The target was a CheW-like domain-containing protein from unclassified Desulfurococcales.

Target sequence: MSDKNSVQLITFKIGDNVYAVDIQSVREVVETKDIAKLPRENSYIEGIMNLRGRIVTLINLSEVLGIPTALENKKNSKYKVLISMNDNNRGAIGFIVDHVLGVLRVSKSDIEKPPLSSSGIVKGVVKSDKGLIVILDINRLISNLGLEGGSALEQ

Starting minibinder sequence: MDLEIDTITLEDFIEFYRRYFPDGLTPEIKKELKKVYEYARKMPNKGTSDAEAYENEEMREYFLKRRQQ

Modelled complex:
Amino acid sequence: MSDKNSVQLITFKIGDNVYAVDIQSVREVVETKDIAKLPRENSYIEGIMNLRGRIVTLINLSEVLGIPTALENKKNSKYKVLISMNDNNRGAIGFIVDHVLGVLRVSKSDIEKPPLSSSGIVKGVVKSDKGLIVILDINRLISNLGLEGGSALEQ
Amino acid sequence: MDLEIDTITLEDFIEFYRRYFPDGLTPEIKKELKKVYEYARKMPNKGTSDAEAYENEEMREYFLKRRQQ
Repeated sequence: MSDKNSVQLITFKIGDNVYAVDIQSVREVVETKDIAKLPRENSYIEGIMNLRGRIVTLINLSEVLGIPTALENKKNSKYKVLISMNDNNRGAIGFIVDHVLGVLRVSKSDIEKPPLSSSGIVKGVVKSDKGLIVILDINRLISNLGLEGGSALEQ
Repeated sequence: MDLEIDTITLEDFIEFYRRYFPDGLTPEIKKELKKVYEYARKMPNKGTSDAEAYENEEMREYFLKRRQQ
């Protein structure tokens, strides 16, 4: 049940690779066909969506990770989005992924430390019967993109 | 604190998204942001299906339980 020695991970794919985040860092998982694309001045911001009246800023996680996706540019599939628990002070943030795989419960002792060469966004790595799973830190992702507390510049 | 599409003004919308344009907001960018704002206000707020997003029983149970809070 509430096991202090384990964590639940939402697993997903970007390209051919499997990633995960702590389920506690995700507010909800949603799909949408409709997004409003923002101007292309920022390659990792895909656009916004309207989630029950709330504006959600959509981050293309494949662009953030620098991973070429095998997905066609004009697929007629829905966008799969992990809505972050961490709000950008006044707005919701969602991460677009290629496929949501499910939940995996792992022992904390099975989580290996990331390589020294990894960026600060990798929390750890775990082996599974599906291969290697890279655990990302959503809070670090948001920080590294300059989204958390992004009002450092006064207006 | 939440950005609600029906209550945010165009002016506040542009100001909120200014952070994503470090070289400033050109007239062309402002024009595109206005288009985005007006499109988002017309979006149906039912473009998302919670049922289809829950492909795993544990995920569905977790989020349903948390929603009961």

All structures and effects on binding were predicted by computer, and none was measured.

In round 1, the binder change E58D was predicted to be harmless, and the starting design remained the reference. In helix 4, E58 had rested against target V103, which the shorter aspartate hardly reached, suggesting that this contact mattered little.

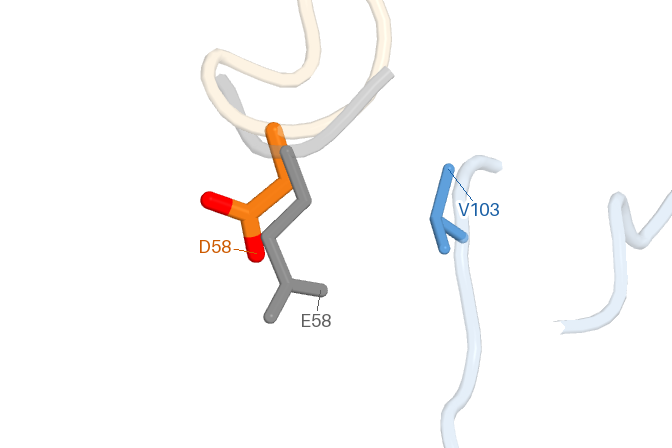
E58D beside target V103, with the old side chain in gray, the new one in orange and target residues in blue. Throughout, dashed lines are the polar contacts of just the one model drawn; a bond that most other predictions lack is treated as absent in the text.

Round 2 paired L3A with G47Q and underperformed in silico. A3 kept the backbone hydrogen bond and packing with target I55, and Q47 reached target L51. However, binder Y17 lost contact with target I55, as did binder N45 with target R52. The effects of the two loop changes could not be separated.

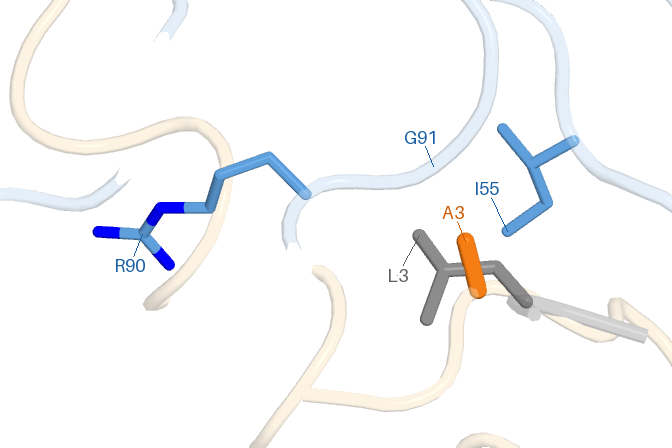
L3A with target I55, R90 and G91.

L3F and R18E, in round 3, left predicted binding about the same and were not kept. F3 retained the backbone bond to target I55 and extended to R90 and G91, while binder position 18 made no lasting contact before or after. The loss of salt bridges to target R54 and E28 may have offset the added packing.

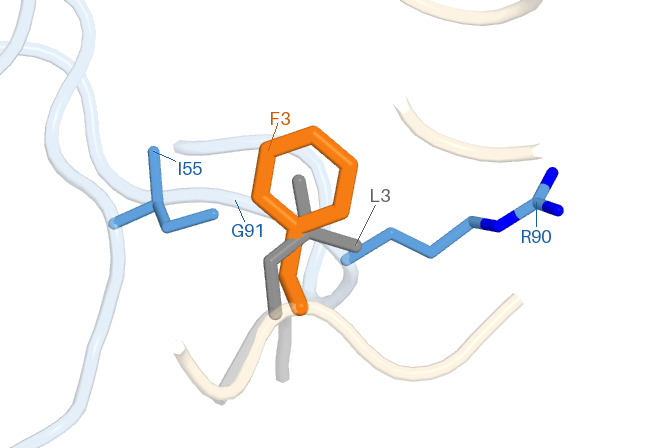
L3F with target I55, R90 and G91.

Round 4 combined L33E, A53P and R66E and was far inferior by the score. No reliable pose emerged. Previously, L33 had grazed target L38 and P39, A53 had contacted target E31, and R66 had hydrogen-bonded to the backbone of target V26. A charge replacing leucine, a proline within helix 3 or the charge reversal could each have been responsible.

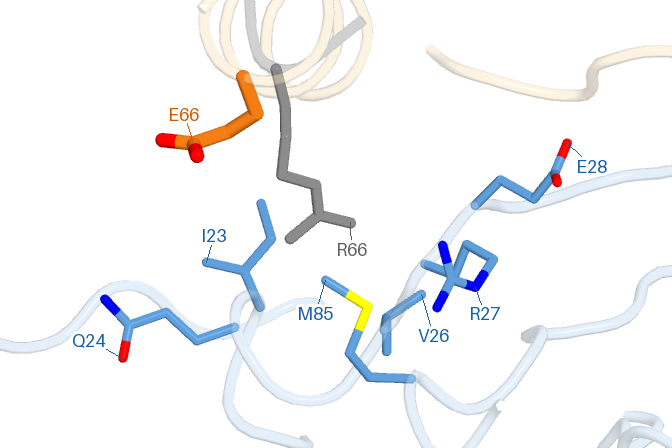
R66E near target V26, R27, E28 and M85.

In round 5, F13M, A53H and F63Q were together predicted to weaken binding. The binder again could not be placed with confidence. F13 had covered target I48 and I55, and F63 a patch including target I10, I23, V26 and V29. Removing both aromatic rings plausibly cost hydrophobic packing, although A53H may have contributed.

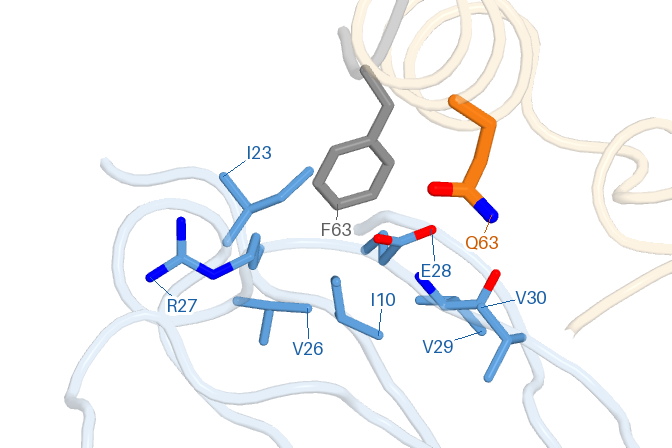
F63Q laid onto the earlier pose, with target I10, I23 and V26 through V30.

The round 6 variant, E4W with M59H, performed on a par with the reference and was set aside. W4 added target G53 to the existing contact with R54. H59 stayed against target G102 and V103 but lacked methionine's contacts with V29 and V100. The effects were either small or offsetting.

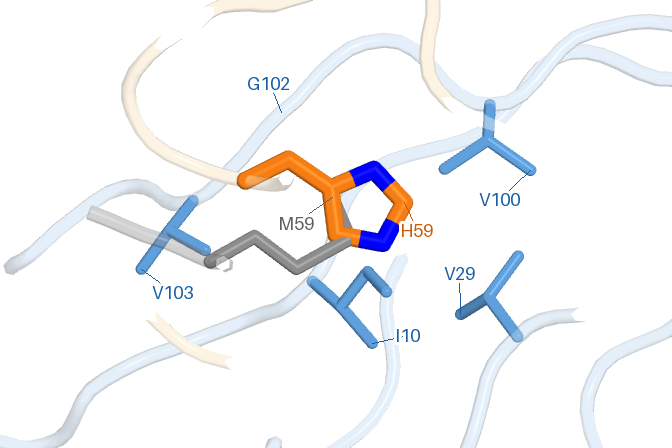
M59H with target I10, V29, V100, G102 and V103.

In round 7, M43Y outperformed the reference in silico and replaced it. M43 had lain against target D34, I35, A36 and N50, whereas tyrosine only brushed N50. Elsewhere, binder I5 and A40 gained packing with target N50 and I48, respectively, and binder N45 hydrogen-bonded to target T32. The benefit therefore appeared indirect, perhaps from better seating of neighboring residues.

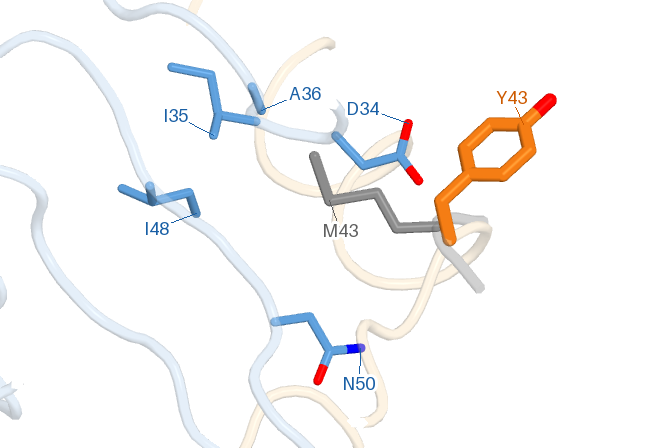
M43Y with target D34, I35, A36, I48 and N50.

Round 8 introduced R19P and V36A, which were jointly predicted to be helpful and were carried forward. Position 19 lost a marginal contact with target G150, and alanine only skimmed target A36, L38 and I48, where valine had packed. Meanwhile, binder F16 and I29 gained contact with target R90 and P39, respectively. A smaller side chain may have let helix 2 settle better, but neither change was tested alone.

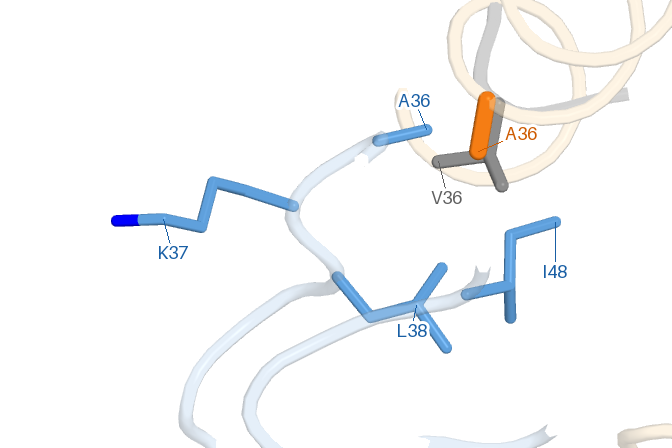
Binder V36A facing target A36, K37, L38 and I48.

I5V and R67F made little predicted difference in round 9 and were dropped. Valine preserved the packing with target N50, G53 and I55 and the backbone bond to G53, so isoleucine's extra carbon seemed dispensable. Binder position 67 remained peripheral.

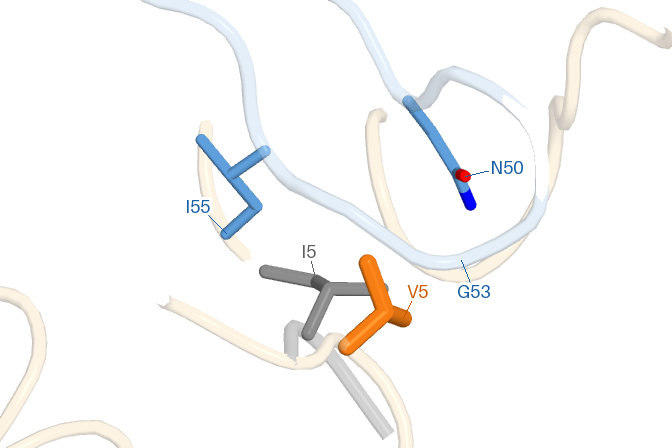
I5V with target N50, G53 and I55.

Round 10 tested L3F alone, which was neutral by the score and not adopted. The ring contacted target I55 and G91, where leucine in this reference met R90 and G91. The backbone bond to target I55 persisted with either hydrophobic side chain.

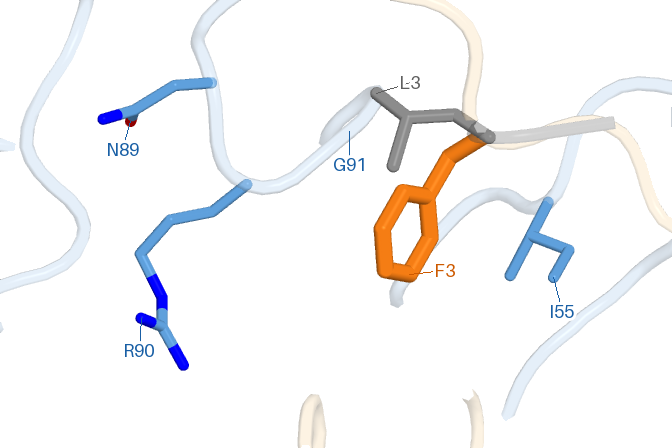
L3F near target I55, N89, R90 and G91.

In round 11, L3F, N56E and R60N were together predicted to be harmless, leaving the reference unchanged. F3 again kept its backbone bond, and E56 lay against target G102 as asparagine had. Neither residue at binder position 60 engaged the target consistently.

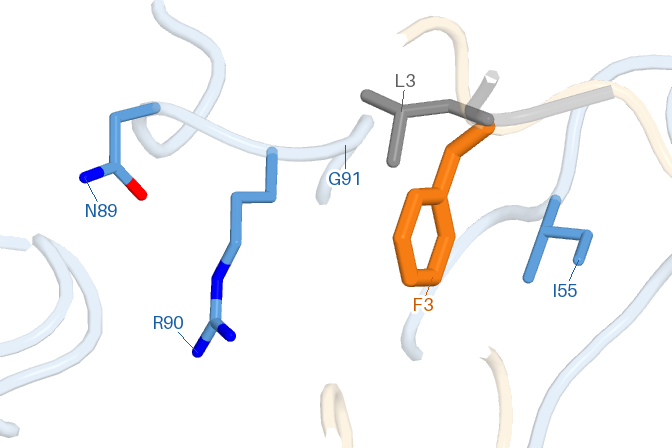
L3F alongside target I55, N89, R90 and G91.

Round 12, comprising L3H, P19K and Y20S, was predicted to be harmful. The binder shifted, and its positions 3 and 5 lost their backbone bonds to target I55 and G53. Y20 had packed against target I45, T57 and L147, while serine instead hydrogen-bonded to target Y44. K19 scarcely reached target G146. Making two packing residues more polar probably loosened this side of the interface.

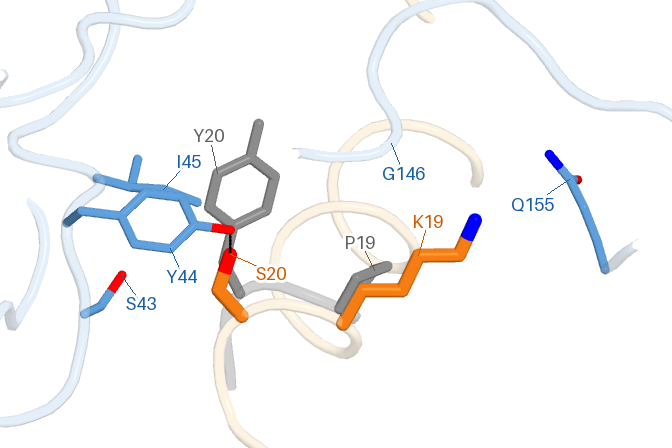
Y20S and P19K near target Y44, I45 and G146, with the old binder laid onto the new pose.

N45A, in round 13, roughly matched the reference in silico and was not retained. The loop asparagine had formed hydrogen bonds with target T32, D34, N50 and R52. Alanine kept the backbone bond to N50 and packed against target T32 and M49, so the wider polar network seemed to offer little net benefit.

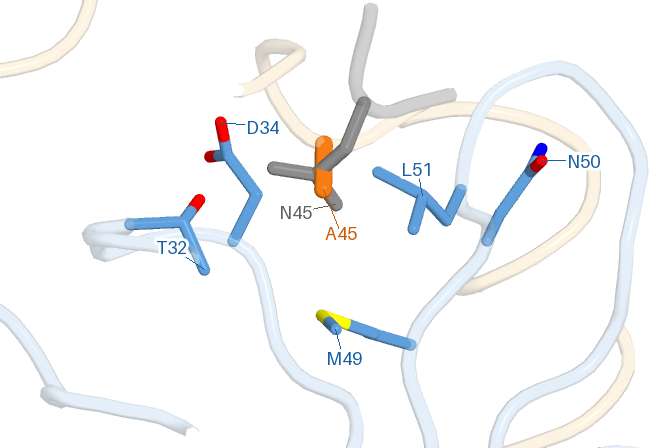
N45A with target T32, D34, M49, N50 and L51.

In round 14, I29R neither strengthened nor weakened predicted binding, and the reference stood. Isoleucine had contacted target P39 and E41; arginine gave up P39 and formed a salt bridge with E41. The ion pair may only have compensated for lost packing.

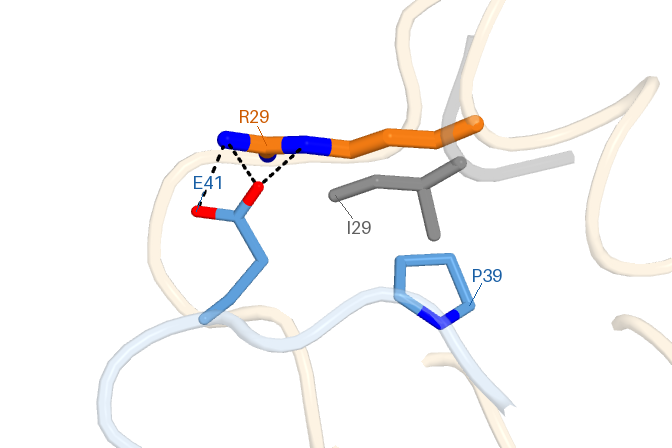
I29R beside target P39 and E41.

Round 15 isolated R67F, which was predicted to be harmless but was not kept. Phenylalanine rested against target E28, which arginine had only grazed. As in round 9, a positive charge seemed unnecessary at this end of helix 4.

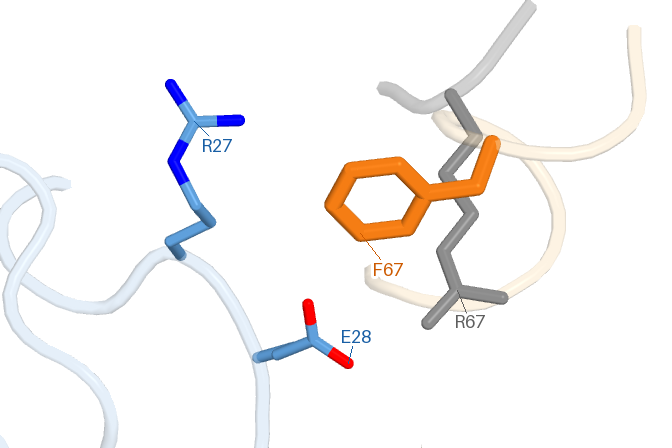
R67F beside target R27 and E28.

In round 16, the combination of N45A, G47E and S49I was superior by the score and became the reference. Where glycine had made only glancing contact, E47 packed against target L51 and formed a salt bridge with R52, despite the nearby negative charge of target E28. A45 kept its backbone bond to target N50, and I49 just reached target E31. Binder K46 gained backbone hydrogen bonds to target T32 and D34, and binder T48 to target E31. Since N45A alone had been neutral, the salt bridge and altered loop were plausible causes, although G47E and S49I were not separated.

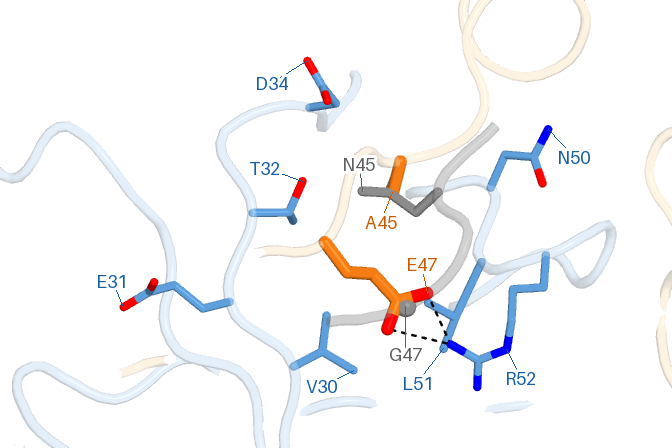
N45A and G47E with target E31, T32, D34, N50, L51 and R52.

Y43L, N56E and R60N underperformed in silico in round 17. Unlike tyrosine, L43 packed against target D34, I35 and M49, and it made a backbone bond to N50. E56 lost asparagine's packing and hydrogen bond with target V103, while position 60 stayed out of contact. N56E and R60N had been tolerated in round 11, albeit on an earlier reference, which cast suspicion on Y43L.

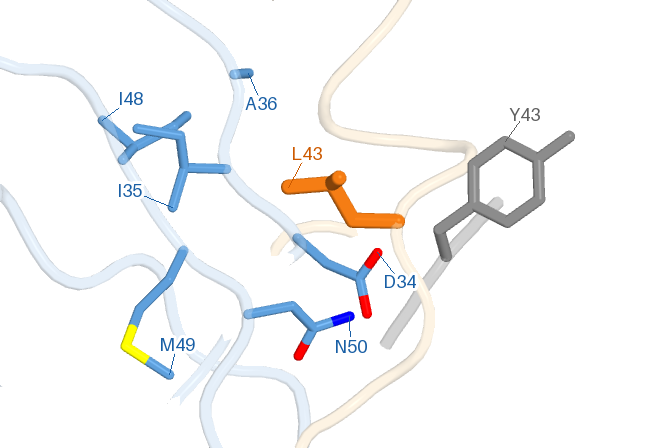
Y43L with target D34, I35, A36, I48, M49 and N50.

Round 18 joined L3F to Y43L and was predicted to weaken binding. F3 kept its backbone bond to target I55 while its packing moved to R90 and G91. L43 repeated its round 17 contacts, and binder A40 lost its backbone bond to target N50. Because L3F had previously been neutral, Y43L was the likelier cause. Leucine, like the original methionine, made more direct contact than tyrosine yet fared worse, possibly by disturbing its neighbors.

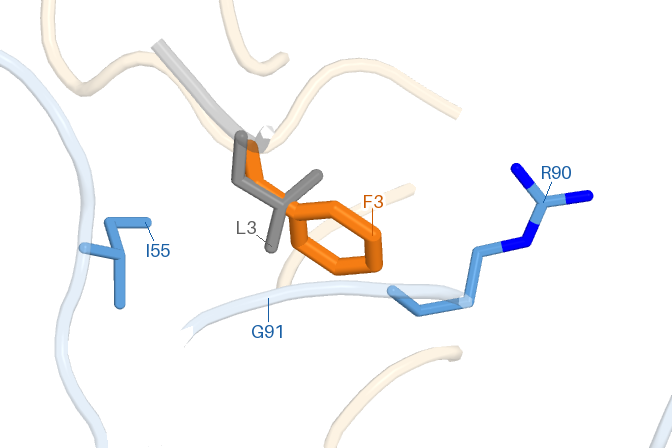
L3F beside target I55, R90 and G91.

In round 19, T48G was inferior by the score. Glycine preserved the backbone pairing with target E31 but lost threonine's other hydrogen bonds to E31 and its packing against target K78. Binder A45 also left target T32, suggesting that threonine both gripped the target and steadied the loop.

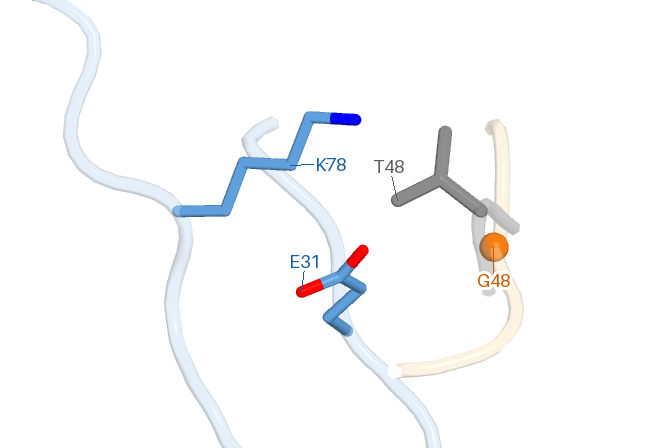
T48G with target E31 and K78.

The best design was the round 16 reference, which carried R19P, V36A, M43Y, N45A, G47E and S49I. It far outperformed the starting design in silico, and its interface was predicted with confidence.

Final sequence: MDLEIDTITLEDFIEFYRPYFPDGLTPEIKKELKKAYEYARKYPAKETIDAEAYENEEMREYFLKRRQQ

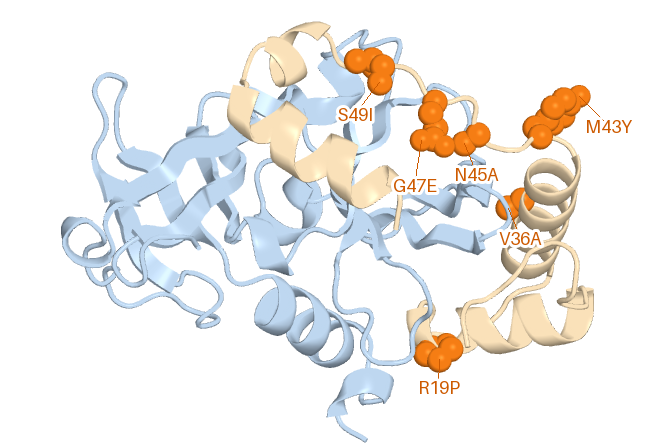
The final complex, with the target in pale blue, the binder in pale orange and side chains that differ from the start as orange spheres.

Overall, the predictions favored two hydrophobic contact regions joined by a hydrogen-bonded loop. In the first, binder positions 3 and 5 paired their backbones with target I55 and G53, accepting leucine or phenylalanine at 3 and isoleucine or valine at 5. Beside them, binder aromatics F13, Y17 and Y20 covered target I45, I48, I55 and T57. In the second, binder M59 and F63 occupied the patch around target I10 and V29. Between them, the favored binder had tyrosine at 43 and threonine at 48, each supported by a single change, along with a small residue at 36 and a glutamate at 47 facing target R52, both supported only in combinations.

The predictions disfavored glycine at binder position 48, methionine and probably leucine at 43, and combinations that put polar residues in place of L3, Y20, L33 or F63. Extra contacts alone, such as a salt bridge from position 29 or aromatic packing from position 67, brought no predicted gain.